# Varying a nanobody against a Coprococcus tetraphosphatase

The surface this nanobody covers is a patchwork of helices and loops. It takes in a stretch near the target's N-terminus, several segments from the middle of the chain and a helix toward the far end. The target is the symmetrical bis(5'-nucleosyl)-tetraphosphatase from Coprococcus.

Target sequence: MMEIQEIEEMLQQKQNPHRYRHTIGVRYTSICLAMRYGEDLTKSSYAGLLHDCAKHMSGEKLLEKCRSHHLPVSDVEAKNPFLLHGRVGAWLARHRYGVEDPEILSAIEWHTTGKPDMTLLEKIVFTADYIEPGRDQAPNLAWLRQLAFTDIDQAVCEILKQTLDYLRDQGGEIDPATEVTYSYYLQKCAEDAES

Starting nanobody: QVQLQESGGGLVQAGGSLRLSCAASGRTFSDYDMGWYRQAPGKEREFVATIDRGGSAEYADSVKGRFTISRDNAKNTVYLQMNSLKPEDTAVYYCAADRGPRGGPYSPGFGGFYWGQGTQVTVSS

Predicted starting complex, target first:
């Protein structure tokens, strides 16, 4: 597995300065959430650092990577190839950066939409991506940051709600995986409130 | 979707100037951080300049003081003014659009990263 410093140097060359600052923000926010919830700090550091490692790729290049390396592409993803940057990112993390831990790879793959019944690491990276200190546009961000360090499942649910509300207001296409994840966490949070 | 078309490349002598333009099509140009990248023969593509939605610009060290990025949201266009050109500036220059990490409730992972087709800049000694 490649050393963190070398990965940082490679990403800094590939990403614009704003994207790179976000990447570093997600890395350290993931580490802080890991401290709060008892997750492995090294796994959180790698997953956060690498979550956007394919973000610089065009949709055409993302599709080419999937075809050449036999990664699955749904019909929705073929029409909206940017949805593939998590899956291609996990592939790059494994084959370019030497990450073999399937938990880290899954956190990278699913960091955008989440999925039902996420691991703690997956929830950490998903949440860190939304709340890292460089973010300044989300509604009620100060409250959401506090919630993330209080009850990560409620934070995940709120992030999904805000994301879906924004996408629906914009009239853009929504990855069905985001809606499936939201339905899961909406139910989970309702069940937790009953106990 | 955003489609990007670069123009303004060409051949120029060292010390000369060129102005690159990138016309964007799409309803939400103002929602994107815009940038310029370049790729010299046998090298990987490298960052040149970026300008965020609010007009804040940043530059690679190799071009600071010589290049200026600007944007015109009314025309959906981003520009790169290149002065004091050197032979090492020879490359294909690409315009890029990125939703940026500072989106509101929208996750940075939603929305595309778009590239233009590139324009050749050749600086002769």
């Amino acid at each position: 597995m490649m050393e963190i410093q070398e990965i940082e140097e490679m990403l800094q060359q590939k990403q614009n300065p704003h994207r790179y600052r976000h990447t570093i923000g997600v890395r350290y926010t993931s580490i802080c959430l890991a401290m709060r919830y008892g997750e492995d700090l090294t796994k959180s550091s790698y997953a956060g650092l690498l979550h956007d490692c394919a973000k610089h790729m065009s949709g055409e290049k993302l599709l080419e990577k999937c075809r050449s390396h036999h990664l699955p592409v749904s019909d929705v993803e073929a029409k909206n190839p940017f949805l593939l940057h998590g899956r291609v990112g996990a592939w790059l993390a494994r084959h370019r950066y030497g990450v073999e831990d399937p938990e880290i790879l899954s956190a990278i793959e699913w960091h955008t939409t989440g999925k039902p019944d996420m691991t703690l690491l997956e929830k950490i990276v998903f949440t860190a991506d939304y709340i890292e200190p460089g973010r300044d546009q989300a509604p009620n961000l100060a409250w959401l940051r506090q919630l993330a360090f209080t009850d990560i499942d409620q934070a995940v649910c709120e992030i999904l709600k805000q994301t879906l509300d924004y996408l629906r207001d914009q009239g853009g296409e929504i990855d069905p995986a985001t809606e499936v994840t939201y339905s899961y966490y909406l139910q989970k949070c309702a069940e937790d409130a009953e106990s | 979707q955003v489609q990007l078309q670069e123009s303004g490349g060409g051949l120029v002598q060292a010390g000369g100037s060129l102005r690159l333009s990138c016309a964007a099509s799409g309803r939400t140009f103002s929602d994107y951080d815009m940038g310029w990248y370049r790729q010299a023969p046998g090298k990987e593509r490298e960052f040149v300049a970026t300008i965020d939605r609010g007009g804040s610009a940043e530059y690679a060290d190799s071009v600071k003081g010589r290049f200026t990025i600007s944007r015109d949201n009314a025309k959906n266009t981003v520009y790169l003014q290149m002065n004091s050109l050197k032979p090492e500036d020879t490359a294909v220059y690409y315009c890029a659009a990125d939703r940026g990490p500072r989106g509101g409730p929208y996750s940075p992972g939603f929305g595309g990263f778009y590239w233009g087709q590139g324009t050749q800049v050749t600086v002769s000694s």

All structures and binding outcomes here are computed, and none has been measured. Residues are numbered sequentially along each chain, not by an antibody scheme. Each variant is built on the best design so far and compared with it.

## P105D

The nanobody's P105, in CDR3, rests against target A138, P139 and Y166, and its backbone hydrogen-bonds to Y130. Is an aspartate here likely to gain or lose affinity? Probably neither: predicted affinity holds, and the starting design stays.

D105 trades those contacts for a backbone hydrogen bond to target R135. Neighboring contacts change too, suggesting a loop that can adjust.

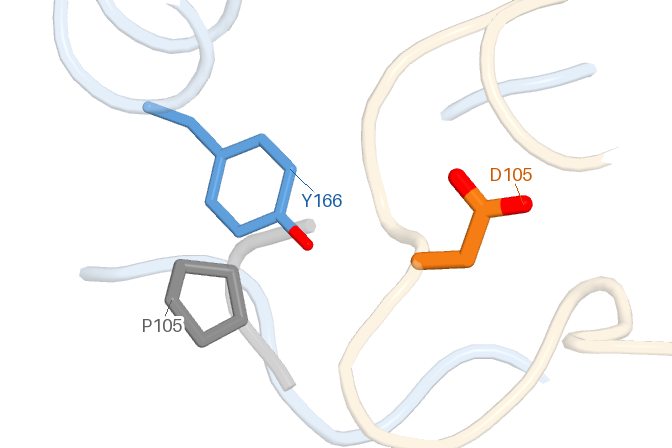
P105D near target Y166, with the old binder laid onto the new pose, the old side chain gray, the new one orange and the target blue. Dashes in these pictures mark polar contacts in a single prediction; the discussion ignores those that don't recur across predictions.

## R102Y + F113I

In CDR3, R102 sits close to another positive charge, target R21, while F113 leans on target H56. Which binds more strongly, this variant or the starting design? The variant is predicted to be far stronger, and both changes carry forward.

Y102 lies against target H22, E132, G134 and R135 and hydrogen-bonds to E132, while I113 keeps the H56 contact. Relief of charge repulsion is a plausible reason, though neither change is tested alone.

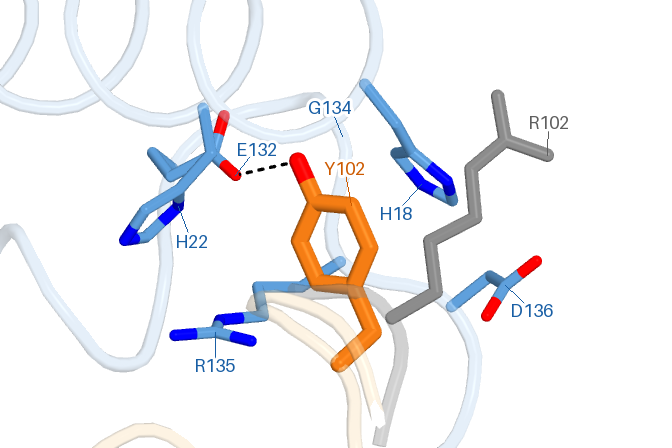
R102Y among target H18, H22, E132, G134, R135 and D136.

## P108W

CDR3's P108 only grazes target D129 and R135. Will the target be bound less tightly with tryptophan here? No, about equally tightly in the prediction, so proline stays.

W108 reaches target L167, but the nanobody's Y102 loses its hold on H22 and E132. The gains and losses may cancel.

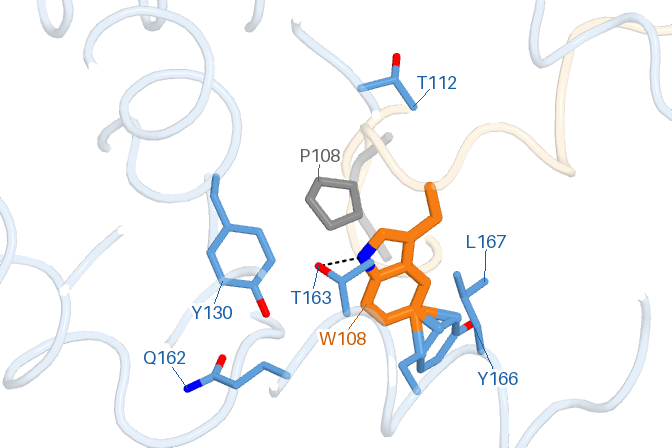
P108W near target Y130, Y166 and L167, with the old binder laid onto the new pose.

## G109V + I113V

In CDR3, G109 brushes target K55, H85 and T112, and I113 rests on H56. Is a pair of valines predicted to improve on the best design so far? No, the result is roughly equal, and neither is kept.

V109 meets target L83 and L167, and V113 still touches H56. The added hydrophobic contact brings no evident benefit in this pairing.

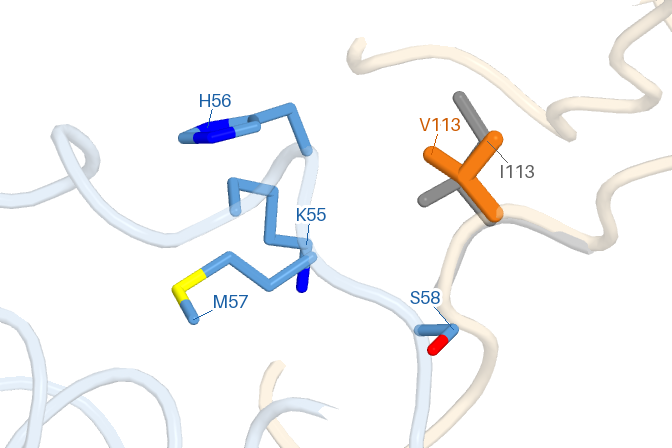
I113V beside target K55, H56, M57 and S58.

## D98P

CDR3's D98 forms a salt bridge with target R19. Is proline likely to raise or lower affinity? It is predicted to lower it sharply, so aspartate stays.

The variant cannot be placed on the target with confidence. Proline removes the negative charge and restricts the backbone, and either effect could be responsible.

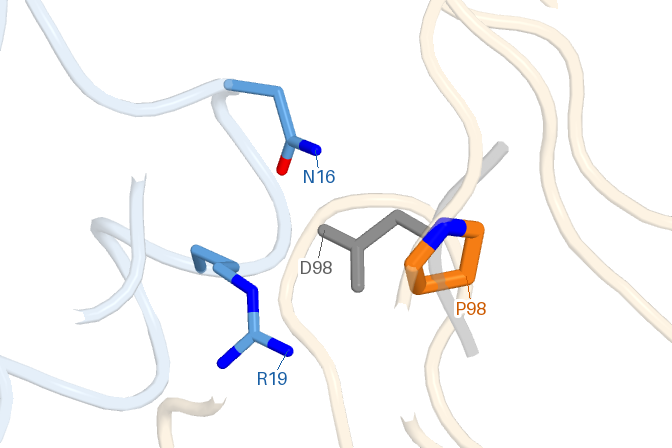
D98P near target N16 and R19, with the variant laid onto the earlier design's pose.

## P101L

CDR3's P101 nestles against target H18, R19 and H22, with a backbone hydrogen bond to R135. Which ranks higher, leucine or proline? Their computed binding looks equivalent, and leucine is not adopted.

L101 only skims target H18, and the nanobody's Y102 loses contact with E132 and R135. Apparently the proline's snug fit is dispensable.

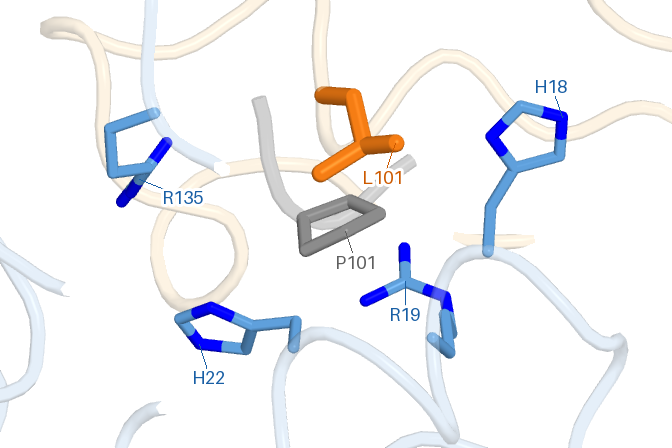
P101L among target H18, R19, H22 and R135.

## P101D

The same proline, lying against target H18, R19 and H22, now becomes aspartate. Does the grip loosen? No, it is predicted to tighten, and this becomes the best design so far.

The contacts do not explain the gain: D101 makes only glancing contact with target R135, and hydrogen bonds to target H18 and E132 disappear elsewhere. A negative charge may simply suit a neighborhood rich in arginine.

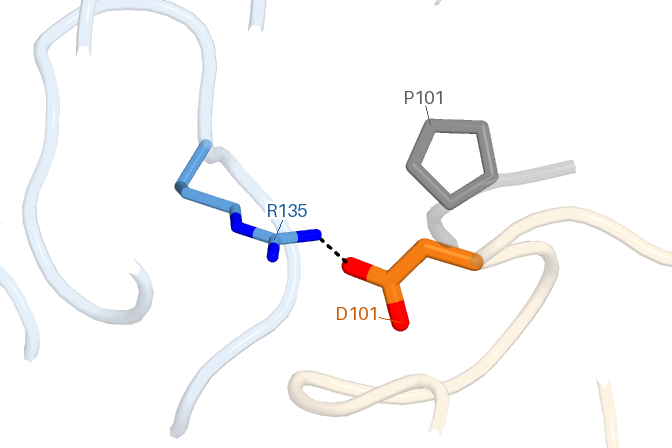
P101D near target R135, with the old binder laid onto the new pose.

## Y106F

CDR3's Y106 lightly touches target Y130, T163 and Y166. Is removing its hydroxyl an improvement? No, predicted binding is roughly equal, and tyrosine remains.

F106 settles against target Y130, Q137, A138, P139 and Y166. This largely nonpolar patch seems to accept either ring.

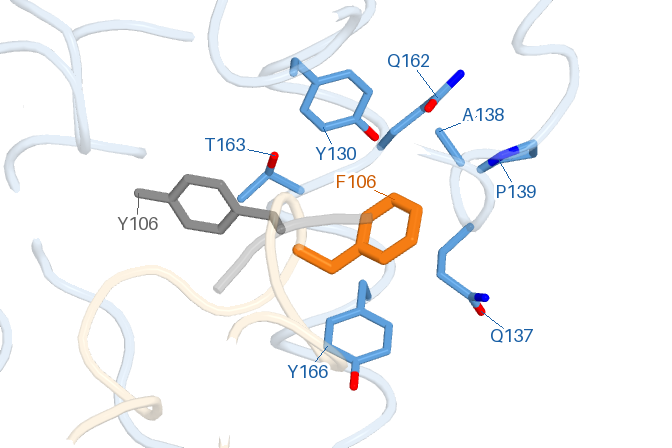
Y106F beside target Y130, Q137, A138, P139 and Y166.

## T50R + P105I

T50, in CDR2, touches target N16, while CDR3's P105 rests on Y130 and A138. Should we expect this pair to gain or lose affinity? The prediction is a large loss, and both changes are dropped.

The pose shifts. R50 contacts target N16 and H18 but brings its positive charge near R21, while I105 lies against Y130, T163 and L167. Repulsion is a likely culprit, although the two changes cannot be separated.

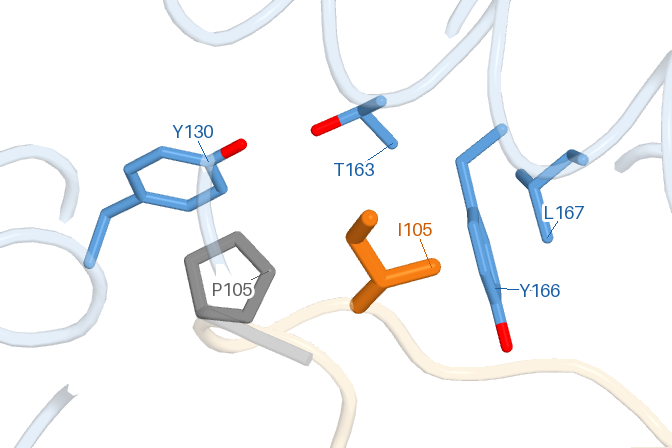
P105I near target Y130, T163, Y166 and L167, with the old binder laid onto the new pose.

## P105H

Here histidine replaces the nanobody's P105, which sits against target Y130 and A138. Which version binds more strongly? Neither, by the prediction, so proline is retained.

H105 contacts target Y166 instead, perhaps exchanging one modest contact for another of similar worth.

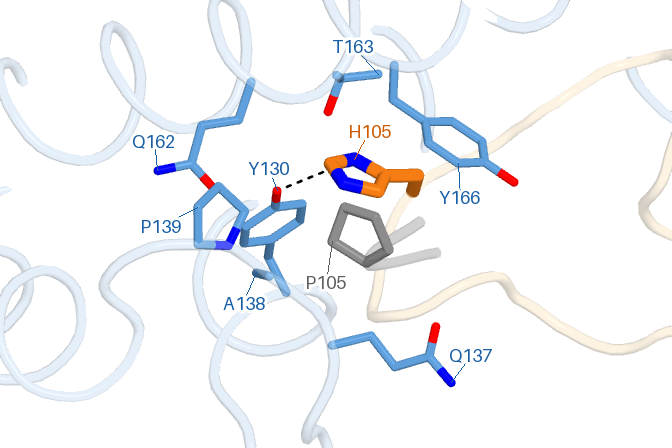
P105H beside target Y130, A138, P139 and Y166.

## G109I

The nanobody's G109 now sits just within reach of target F82 and L83. Will isoleucine weaken binding? No, modelled binding is about as tight as before, and glycine stays.

Despite its bulk, I109 only brushes target L83, L167 and E173, so it probably buries little extra surface.

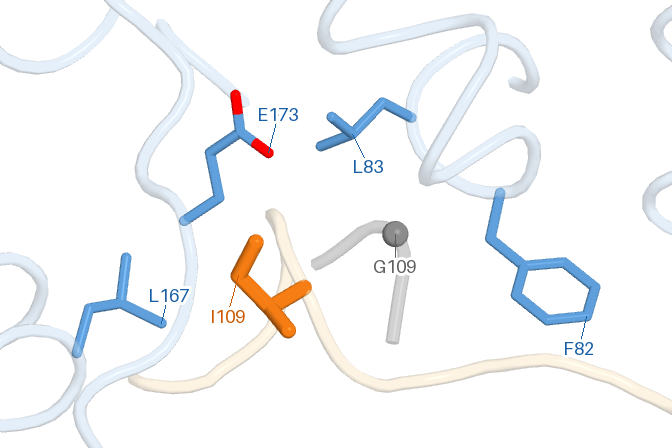
G109I near target F82, L83, L167 and E173.

## P105F + G109L

Both CDR3 positions now take larger hydrophobic residues: P105, against target Y130 and A138, and G109, at the edge of F82 and L83. Is the combination predicted to be an improvement? No, it comes out about level and is set aside.

F105 meets the rings of target Y130 and Y166, while L109 hardly reaches Q170 and G172. An aromatic contact evidently does not guarantee a gain.

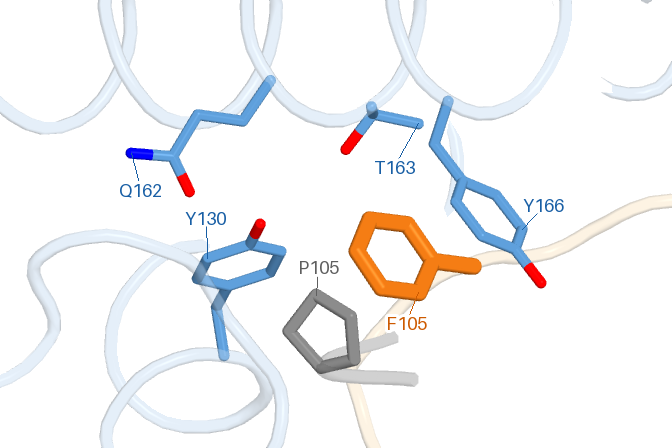
P105F near target Y130, Q162, T163 and Y166, with the old binder laid onto the new pose.

## E58R

CDR2's E58 lies against target P17 and forms a salt bridge with R21. Is reversing its charge likely to gain or lose affinity? Predicted affinity falls steeply, so glutamate stays.

R58 still touches target P17, but now sets a positive charge beside R21, and the nanobody's F47 loses contact with N16. Turning attraction into repulsion is the simplest reading.

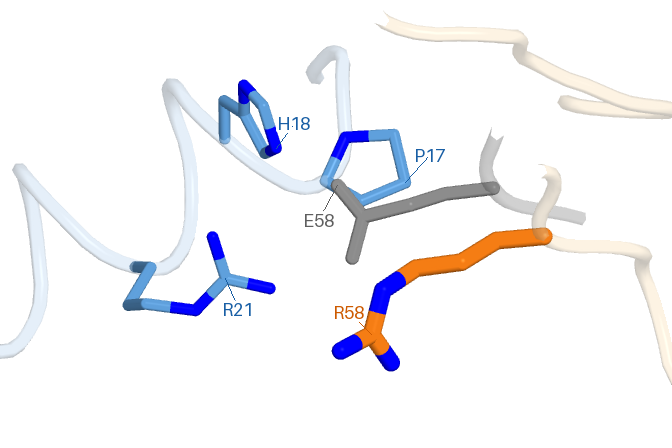
E58R beside target P17, H18 and R21.

## Y102Q + G104A

In the best design so far, CDR3's Y102 has no consistent partner on the target, and G104 grazes target Q137. How does this variant rank against that design? The two look equivalent in predicted binding, and neither change is kept.

Q102 also lacks a stable contact, while A104 touches target Y166. This hints that the earlier gain from R102Y + F113I may owe little to the tyrosine ring itself.

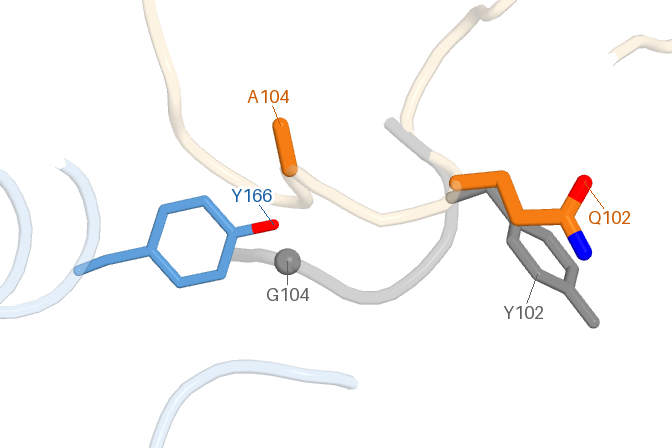
Y102Q + G104A, shown with target Y166.

## D52T + P105W

CDR2's D52 makes no lasting contact with the target, and CDR3's P105 still rests on target Y130 and A138. Will the target be held less tightly after these changes? No, more tightly according to the prediction, and both carry forward.

T52 touches target H18, which also gains a hydrogen bond from the nanobody's E58. W105 spreads across target Q137, A138, P139 and Y166, and its neighbor Y106 settles against Y130 and R135. The broad indole may cover this patch well, threonine may suit H18, or both may contribute.

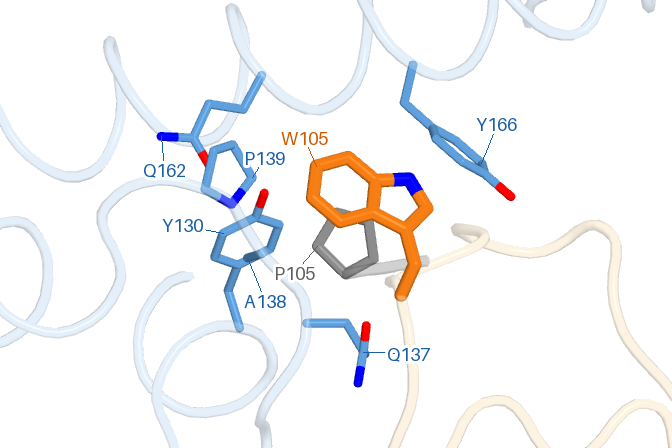
P105W among target Y130, Q137, A138, P139 and Y166.

## F110R

CDR3's F110 contacts target N80, L83, L167 and E173. Does arginine improve on it? No, predicted binding is much the same, so phenylalanine stays.

R110 keeps the contact with target L167 and hydrogen-bonds to the backbone of G171 and E173. Meanwhile, the nanobody's G109 and G111 lose backbone hydrogen bonds to target L83 and K55, which may offset the new ones.

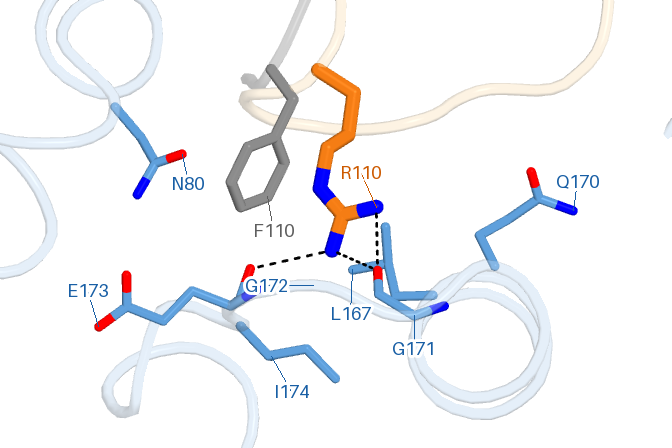
F110R near target N80, L167, G171 and E173.

## D52T + P101D + R102Y + P105W + F113I together

The best design overall carries these five changes. It is predicted to bind far better than the start, and its interface is modelled with confidence.

Final nanobody: QVQLQESGGGLVQAGGSLRLSCAASGRTFSDYDMGWYRQAPGKEREFVATITRGGSAEYADSVKGRFTISRDNAKNTVYLQMNSLKPEDTAVYYCAADRGDYGGWYSPGFGGIYWGQGTQVTVSS

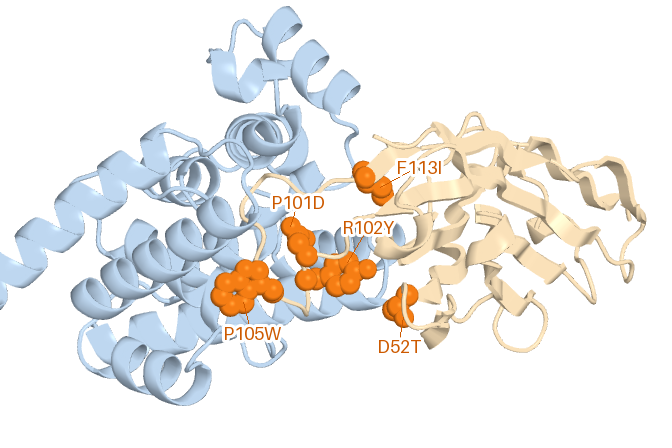
The final complex, with the target pale blue, the nanobody pale orange and side chains that differ from the start as orange spheres.

## What this target wants from a binder

Above all, the predictions favor acidic side chains facing the target's basic ones. In the final model, the nanobody's E58 pairs with target R21, D98 with R19, and D101 with R19 and K55, although D101's salt bridges are not seen when it is first introduced. Framework E44, never varied, pairs with target K14 and R96.

Aromatic residues supply much of the modelled packing. The nanobody's W105 and Y106 cover the patch around target Y130, A138 and Y166, and Y102 lies on H18, R19 and H22. Tryptophan at 105 is favored together with a small, neutral threonine at 52, while I113 provides a hydrophobic partner for target H56. Nanobody positions 106, 108, 109 and 110 tolerate the substitutions tried, but extra contacts there bring no predicted gain.

The predictions argue against proline in place of the nanobody's D98 and against positive charge near target R21. Every design with arginine at nanobody position 50, 58 or 102 trails the best design by a wide margin in predicted binding, though only E58R tests that placement alone.